# Side-chain replacements at the interface between a nanobody and a bacterial thioesterase

An aspartate on a loop of the target, a bacterial thioesterase, stood out in the binding site: flanked by a phenylalanine and a glutamate, it faced a cluster of arginines on the starting nanobody. All structures and binding outcomes described here were predicted computationally, and none was measured.

Target sequence: MPLVWGWCYNVYMTFEVINNPEFLRHSGFTQSEFKQLDALYLRAAAAKVLNYRSVECDFDEGVVSYTYHIAETQPPYLRFVISKTGPRTIMYELFQAKKGRIAKSGVFSRVVQRLQEEIEQLL

Starting nanobody: EVQLVESGGGLVQAGGSLRLFCAASGFTLSTADTAWLRQAPGKRREWVAMIDRRGRKFYADSVKDRFTISRDNAKNTVSLQMNSLKPEDTAIYFCAARIKIPSPFNPFTRHWGQGTQVTVSS

Residues were numbered sequentially along each chain, not by an antibody scheme. The nanobody's second binding loop, CDR2, met that aspartate, target Asp60. Its third, CDR3, reached target Phe15, the acidic strand from Glu56 to Asp58, and a largely nonpolar patch around Phe95. Each variant was compared with its parent, the best design at that point.

## Aromatic and charged contacts of CDR2 and CDR3

F58M, in CDR2, was predicted to be neutral, and the parent was kept. Binder Phe58 had rested against target Phe59, whereas the methionine made no consistent contact and the pose shifted. The pairing of the rings therefore appeared dispensable in this background.

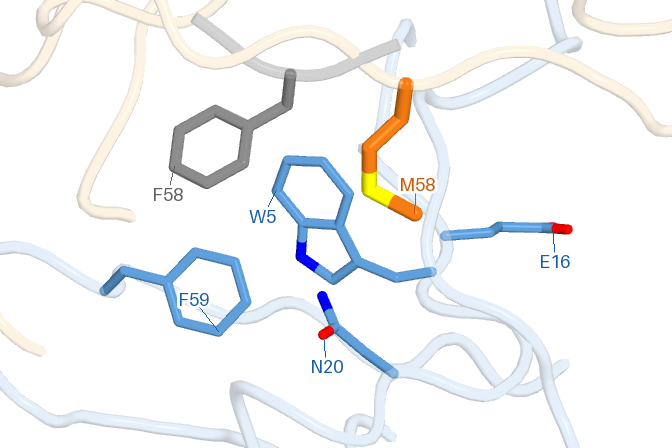
F58M is shown with the old side chain in gray, the new one in orange, and target Trp5, Glu16, Asn20 and Phe59 in blue. Throughout, dashed lines are the polar contacts of just the one model drawn; the description keeps to bonds found in a majority of the models.

R98Y+R110Y, in CDR3, came out behind in the prediction. Binder Arg98 had touched target Phe15 and hydrogen-bonded to the Cys57 backbone, while binder Arg110 had formed a salt bridge with target Glu56. The variant could not be placed with confidence. Removing positive charge beside an acidic strand was a plausible cause, although the two replacements were not separated.

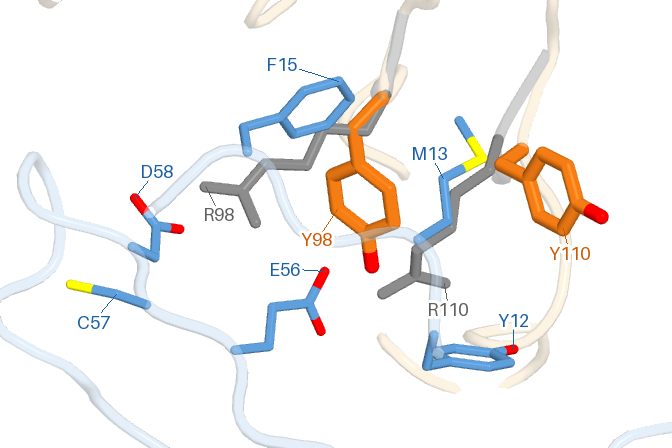
R98Y+R110Y is overlaid on the parent's pose, near target Phe15, Glu56, Cys57 and Asp58.

P104L+F105L, also in CDR3, was predicted to be beneficial and became the parent. Binder Leu104 kept the proline's contact with target Phe95 and added a hydrogen bond from its backbone to target Arg79. In the shifted pose, binder Leu105 still lay against target Pro76, Phe95 and Ala97, but lacked the phenylalanine's contacts with Tyr77, Arg79 and Gln96. Relieving the proline's backbone constraint may have let the loop settle better, though neither leucine could be credited alone.

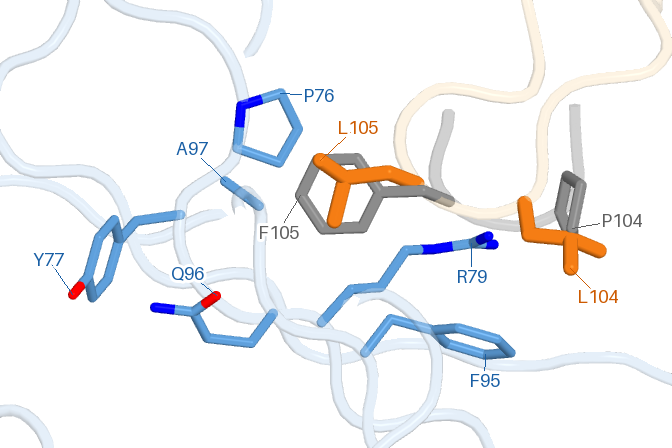
P104L+F105L is shown with target Pro76, Tyr77, Arg79, Phe95, Gln96 and Ala97.

## Arginines facing the acidic strand and loop

With R53P+R56A in CDR2, computed binding went down sharply. Binder Arg53 had formed salt bridges with target Asp58 and Asp60, and binder Arg56 had leaned on target Phe59. No reliable pose emerged for the variant. Lost charge pairing, lost packing and distortion of the loop by proline could each have contributed.

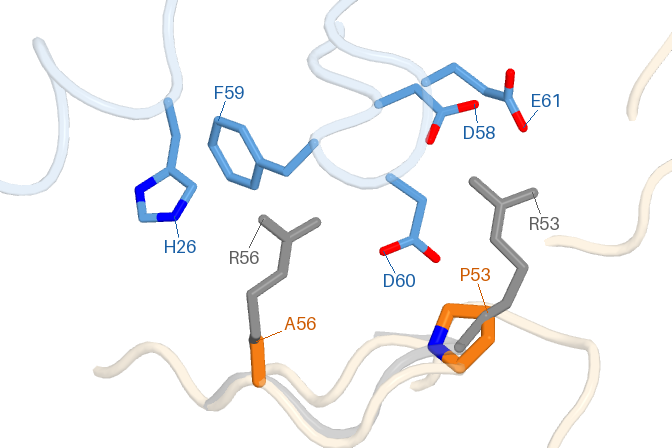
R53P+R56A is overlaid on the parent's pose, beside target Asp58, Phe59, Asp60 and Glu61.

R54G, in the same loop, was predicted to be helpful and was carried forward. Binder Arg54 had lain against target Asp60 and formed a salt bridge with it. The glycine instead hydrogen-bonded to Asp60 through its backbone, and as the pose shifted, the backbone of binder Arg53 did likewise. A small, flexible residue probably let the main chain approach the aspartate closely enough to outweigh the lost ion pair.

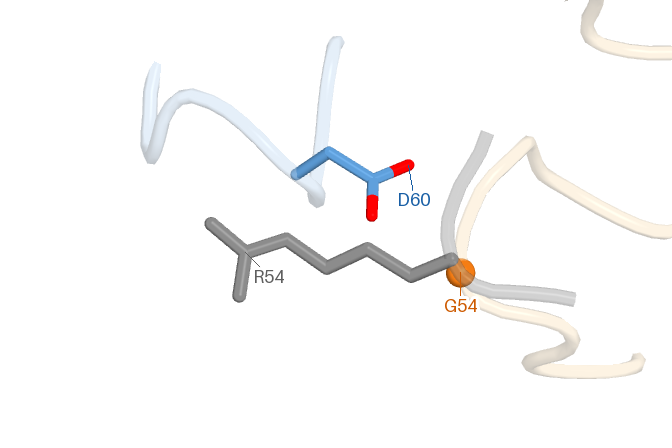
R54G is shown next to target Asp60.

R98W, in CDR3, was predicted to be strongly deleterious. In this parent, binder Arg98 lay along target Glu56, paired with its charge and hydrogen-bonded to the Cys57 backbone. The tryptophan variant had no dependable pose, perhaps because a rigid, neutral ring could not reproduce those polar interactions.

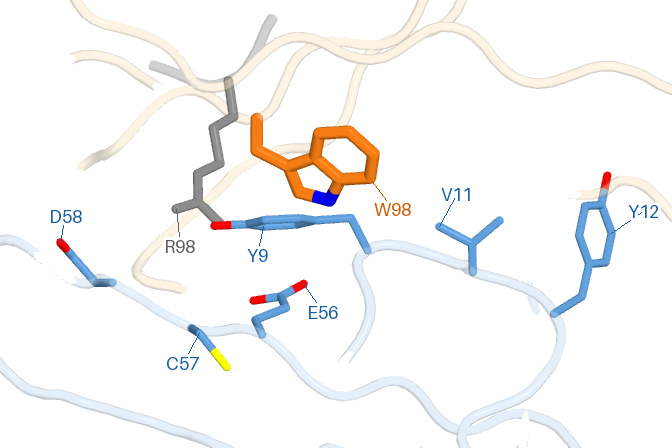
R98W is shown with target Tyr9, Tyr12, Glu56, Cys57 and Asp58.

Computed binding went down with R53K in CDR2. Binder Lys53 kept the packing and salt bridge with target Asp60, but lost the arginine's salt bridge to Asp58 and its backbone hydrogen bond to Asp60. The pose moved, and binder Lys100 no longer packed against target Glu61. Charge alone thus seemed insufficient, and arginine's broad guanidinium group may have been better at spanning neighboring carboxylates.

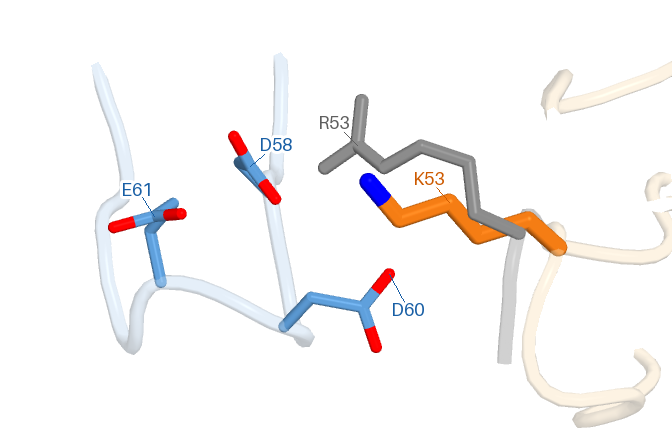
R53K is shown with target Asp58, Asp60 and Glu61.

R98L, in CDR3, came out far behind in the prediction, with no trustworthy pose. Leucine could mimic the nonpolar stem of binder Arg98, but its side chain offered neither a charge for target Glu56 nor a donor for the Cys57 backbone. Taken with R98W, this suggested that the missing polar head mattered more than excess bulk.

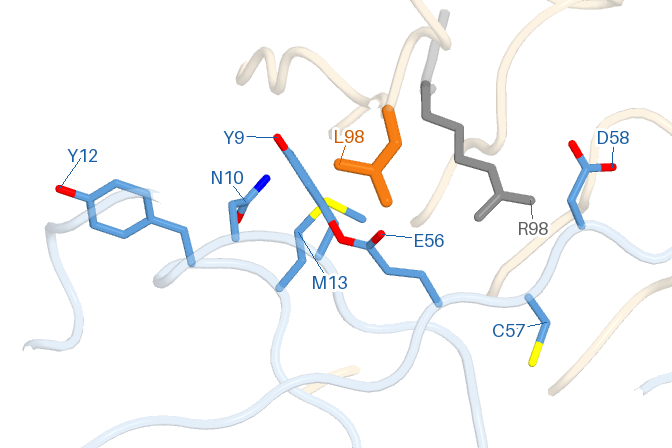
R98L is shown with target Tyr12, Met13, Glu56, Cys57 and Asp58.

R98I+L105Y, both in CDR3, was predicted to be very harmful. It removed the arginine that engaged target Glu56 and Cys57, along with the leucine that covered target Pro76, Phe95 and Ala97, and left the binding mode uncertain. Given the single replacements at binder position 98, the isoleucine could have accounted for the outcome, so little could be inferred about the tyrosine.

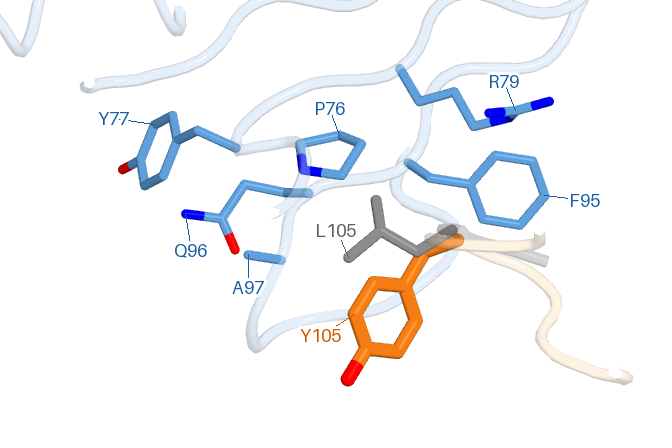
L105Y is shown with target Pro76, Tyr77, Arg79, Phe95 and Ala97.

## The Asp60 loop and the neighborhood of Glu56

D52T, in CDR2, came out ahead in the prediction and became the parent. Binder Asp52 had held a negative charge close to target Asp60. Threonine instead hydrogen-bonded to Asp60 and packed against both it and target Phe59, probably turning a repulsion into a favorable contact.

The pose shifted as well. Binder Ala35 gained contact with target Phe15, and the nanobody's framework residues Gln39 and Arg45 reached target Trp7 and Met13, respectively. In exchange, binder Arg53 gave up its salt bridge and backbone hydrogen bond to target Asp60, and binder Lys100 its packing against target Glu61.

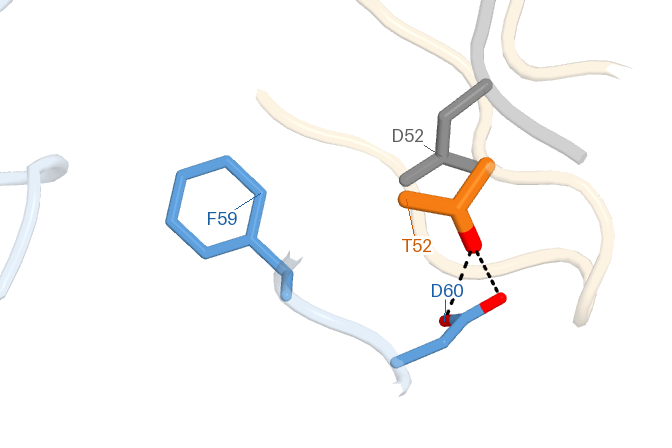
D52T is shown with target Phe59 and Asp60.

R110H, in CDR3, was predicted to be deleterious. Binder Arg110 had touched target Thr14 and formed a salt bridge with Glu56, whereas the histidine touched target Val4 and made a hydrogen bond to Glu56. In the altered pose, binder Ala35 left target Phe15, and binder Gln39 and Arg45 left target Trp7. The shorter, mostly uncharged side chain may have held the nanobody less well against this surface.

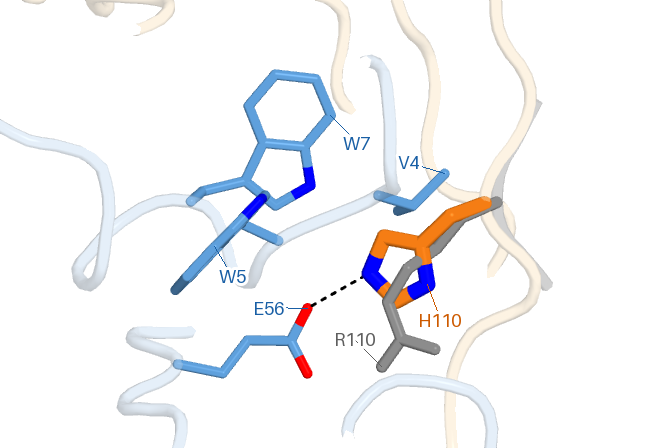
R110H is shown with the parent overlaid on the new pose, near target Val4, Trp5, Trp7 and Glu56.

## The nonpolar patches and their rims

With L105W+F108Y in CDR3, computed binding went down. Binder Trp105 kept the leucine's contacts with target Pro76, Phe95, Gln96 and Ala97, adding Tyr77 and a backbone hydrogen bond to Arg79. Binder Tyr108 lay against target Glu56 and Asp58, as the phenylalanine had, and also hydrogen-bonded to Asp58. These local gains did not explain the outcome. The cost may have arisen elsewhere, since binder Thr52 lost its packing against target Asp60, and binder Asp61 lost its packing against target Glu22 and its salt bridge with target Arg25.

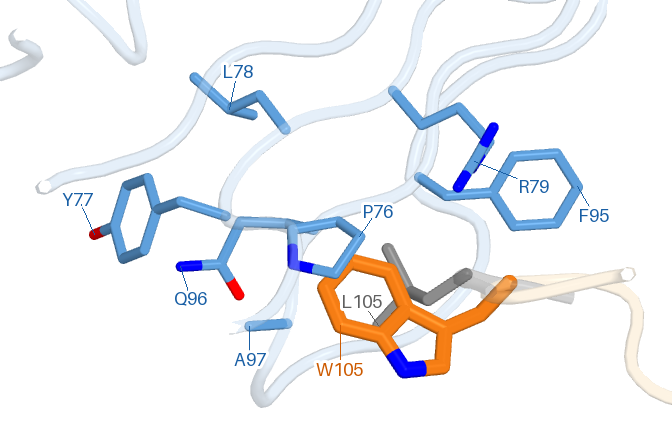
L105W is shown with target Pro76, Tyr77, Arg79, Phe95, Gln96 and Ala97.

M50K+G54Y, in CDR2, was predicted to be severely deleterious, and the complex could not be modelled reliably. Binder Met50 had nestled against target Phe15 and Phe59, and the backbone of binder Gly54 had hydrogen-bonded to target Asp60. Lysine may have brought a charge into a nonpolar site, or tyrosine may have hindered the backbone's approach, but their effects could not be told apart.

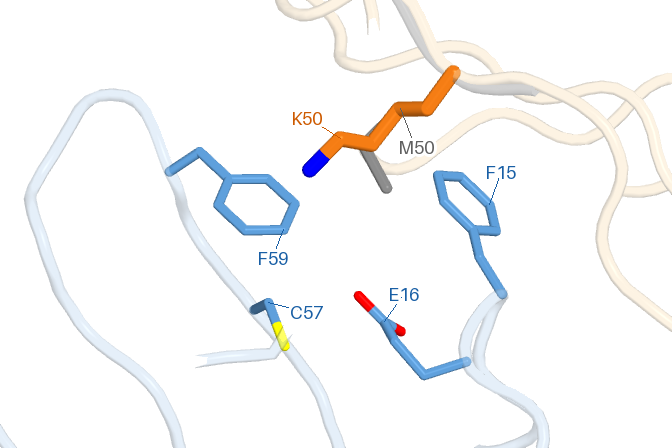
M50K is overlaid on the parent's pose, beside target Phe15, Glu16, Cys57 and Phe59.

Computed binding went down steeply with L105Q in CDR3. Where the leucine had covered target Pro76, Phe95, Gln96 and Ala97, the glutamine only grazed Arg79 and Ala97. The pose changed, and binder Gln39 and Arg45 lost their contacts in the region of target Trp7 and Met13. Because the two side chains are similar in size, polarity was the likelier cause.

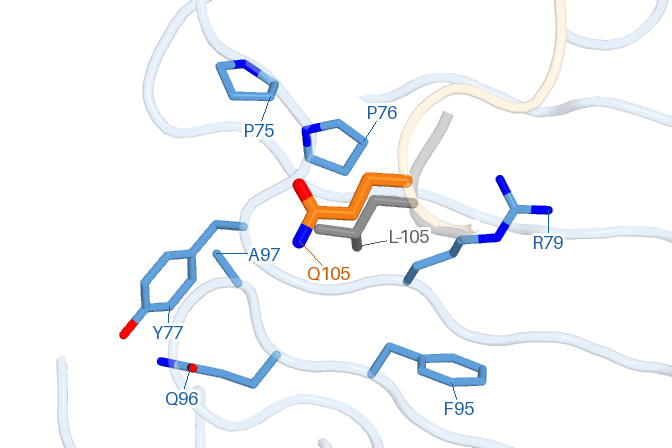
L105Q is shown with target Pro76, Arg79, Phe95, Gln96 and Ala97.

N106L, at the adjacent position, came out far behind in the prediction. Binder Asn106 had sat against target Tyr12 and Pro76, but in a shifted pose the leucine met target Val63, Val64 and Ser65. Binder Leu37, Arg53 and Phe58 gained interactions with target Thr14, Asp60 and Phe23, respectively, while binder Gln39, Arg45 and Asp61 lost packing against target Trp7, Met13 and Glu22. The nonpolar side chain seemed to favor a different and poorer arrangement.

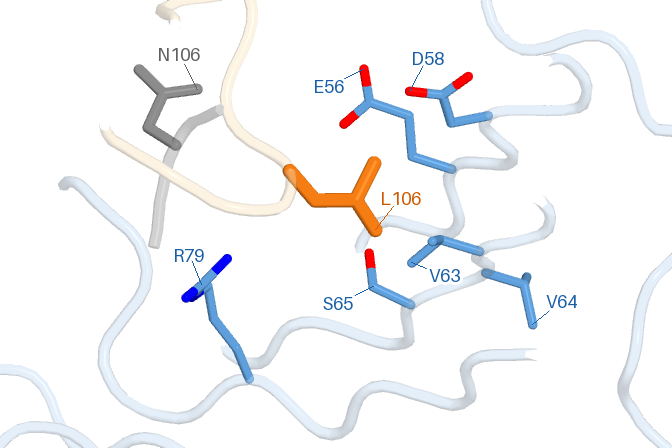
N106L is shown with the parent overlaid on the new pose, near target Glu56, Asp58, Val63, Val64 and Ser65.

## The interface as a whole

The best design carried D52T+R54G+P104L+F105L. It came out far ahead of the starting nanobody in the prediction, and its interface was modelled with confidence.

Final nanobody: EVQLVESGGGLVQAGGSLRLFCAASGFTLSTADTAWLRQAPGKRREWVAMITRGGRKFYADSVKDRFTISRDNAKNTVSLQMNSLKPEDTAIYFCAARIKIPSLLNPFTRHWGQGTQVTVSS

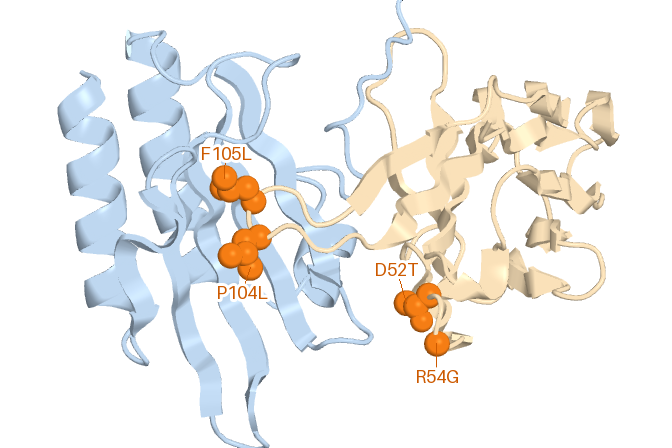
The final complex is shown with the target in pale blue, the nanobody in pale orange and the side chains that differ from the start as orange spheres.

Along the target's acidic stretch from Glu56 to Glu61, the predictions favored arginine at binder positions 53, 98 and 110. Arg53 paired with target Asp58 and Glu61, Arg98 with target Glu16, Glu56 and the Cys57 backbone, and Arg110 with target Glu56. At target Asp60 itself, they favored small, neutral hydrogen-bonding partners: threonine at binder position 52 and glycine at 54.

On the patch around target Phe95, the predictions favored the pair of leucines at binder positions 104 and 105, followed by Asn106. Binder Met50 covered target Phe15 and Phe59, though it was never varied alone, and the framework extended the interface to target Trp7 and Met13. Binder position 58 tolerated methionine in the starting design.

The predictions argued against an acid at binder position 52, lysine at 53, a hydrophobic residue at 98, polar glutamine at 105, leucine at 106 and histidine at 110. They also cautioned against judging a replacement by its local contacts, since gains at one position could accompany losses elsewhere in the interface.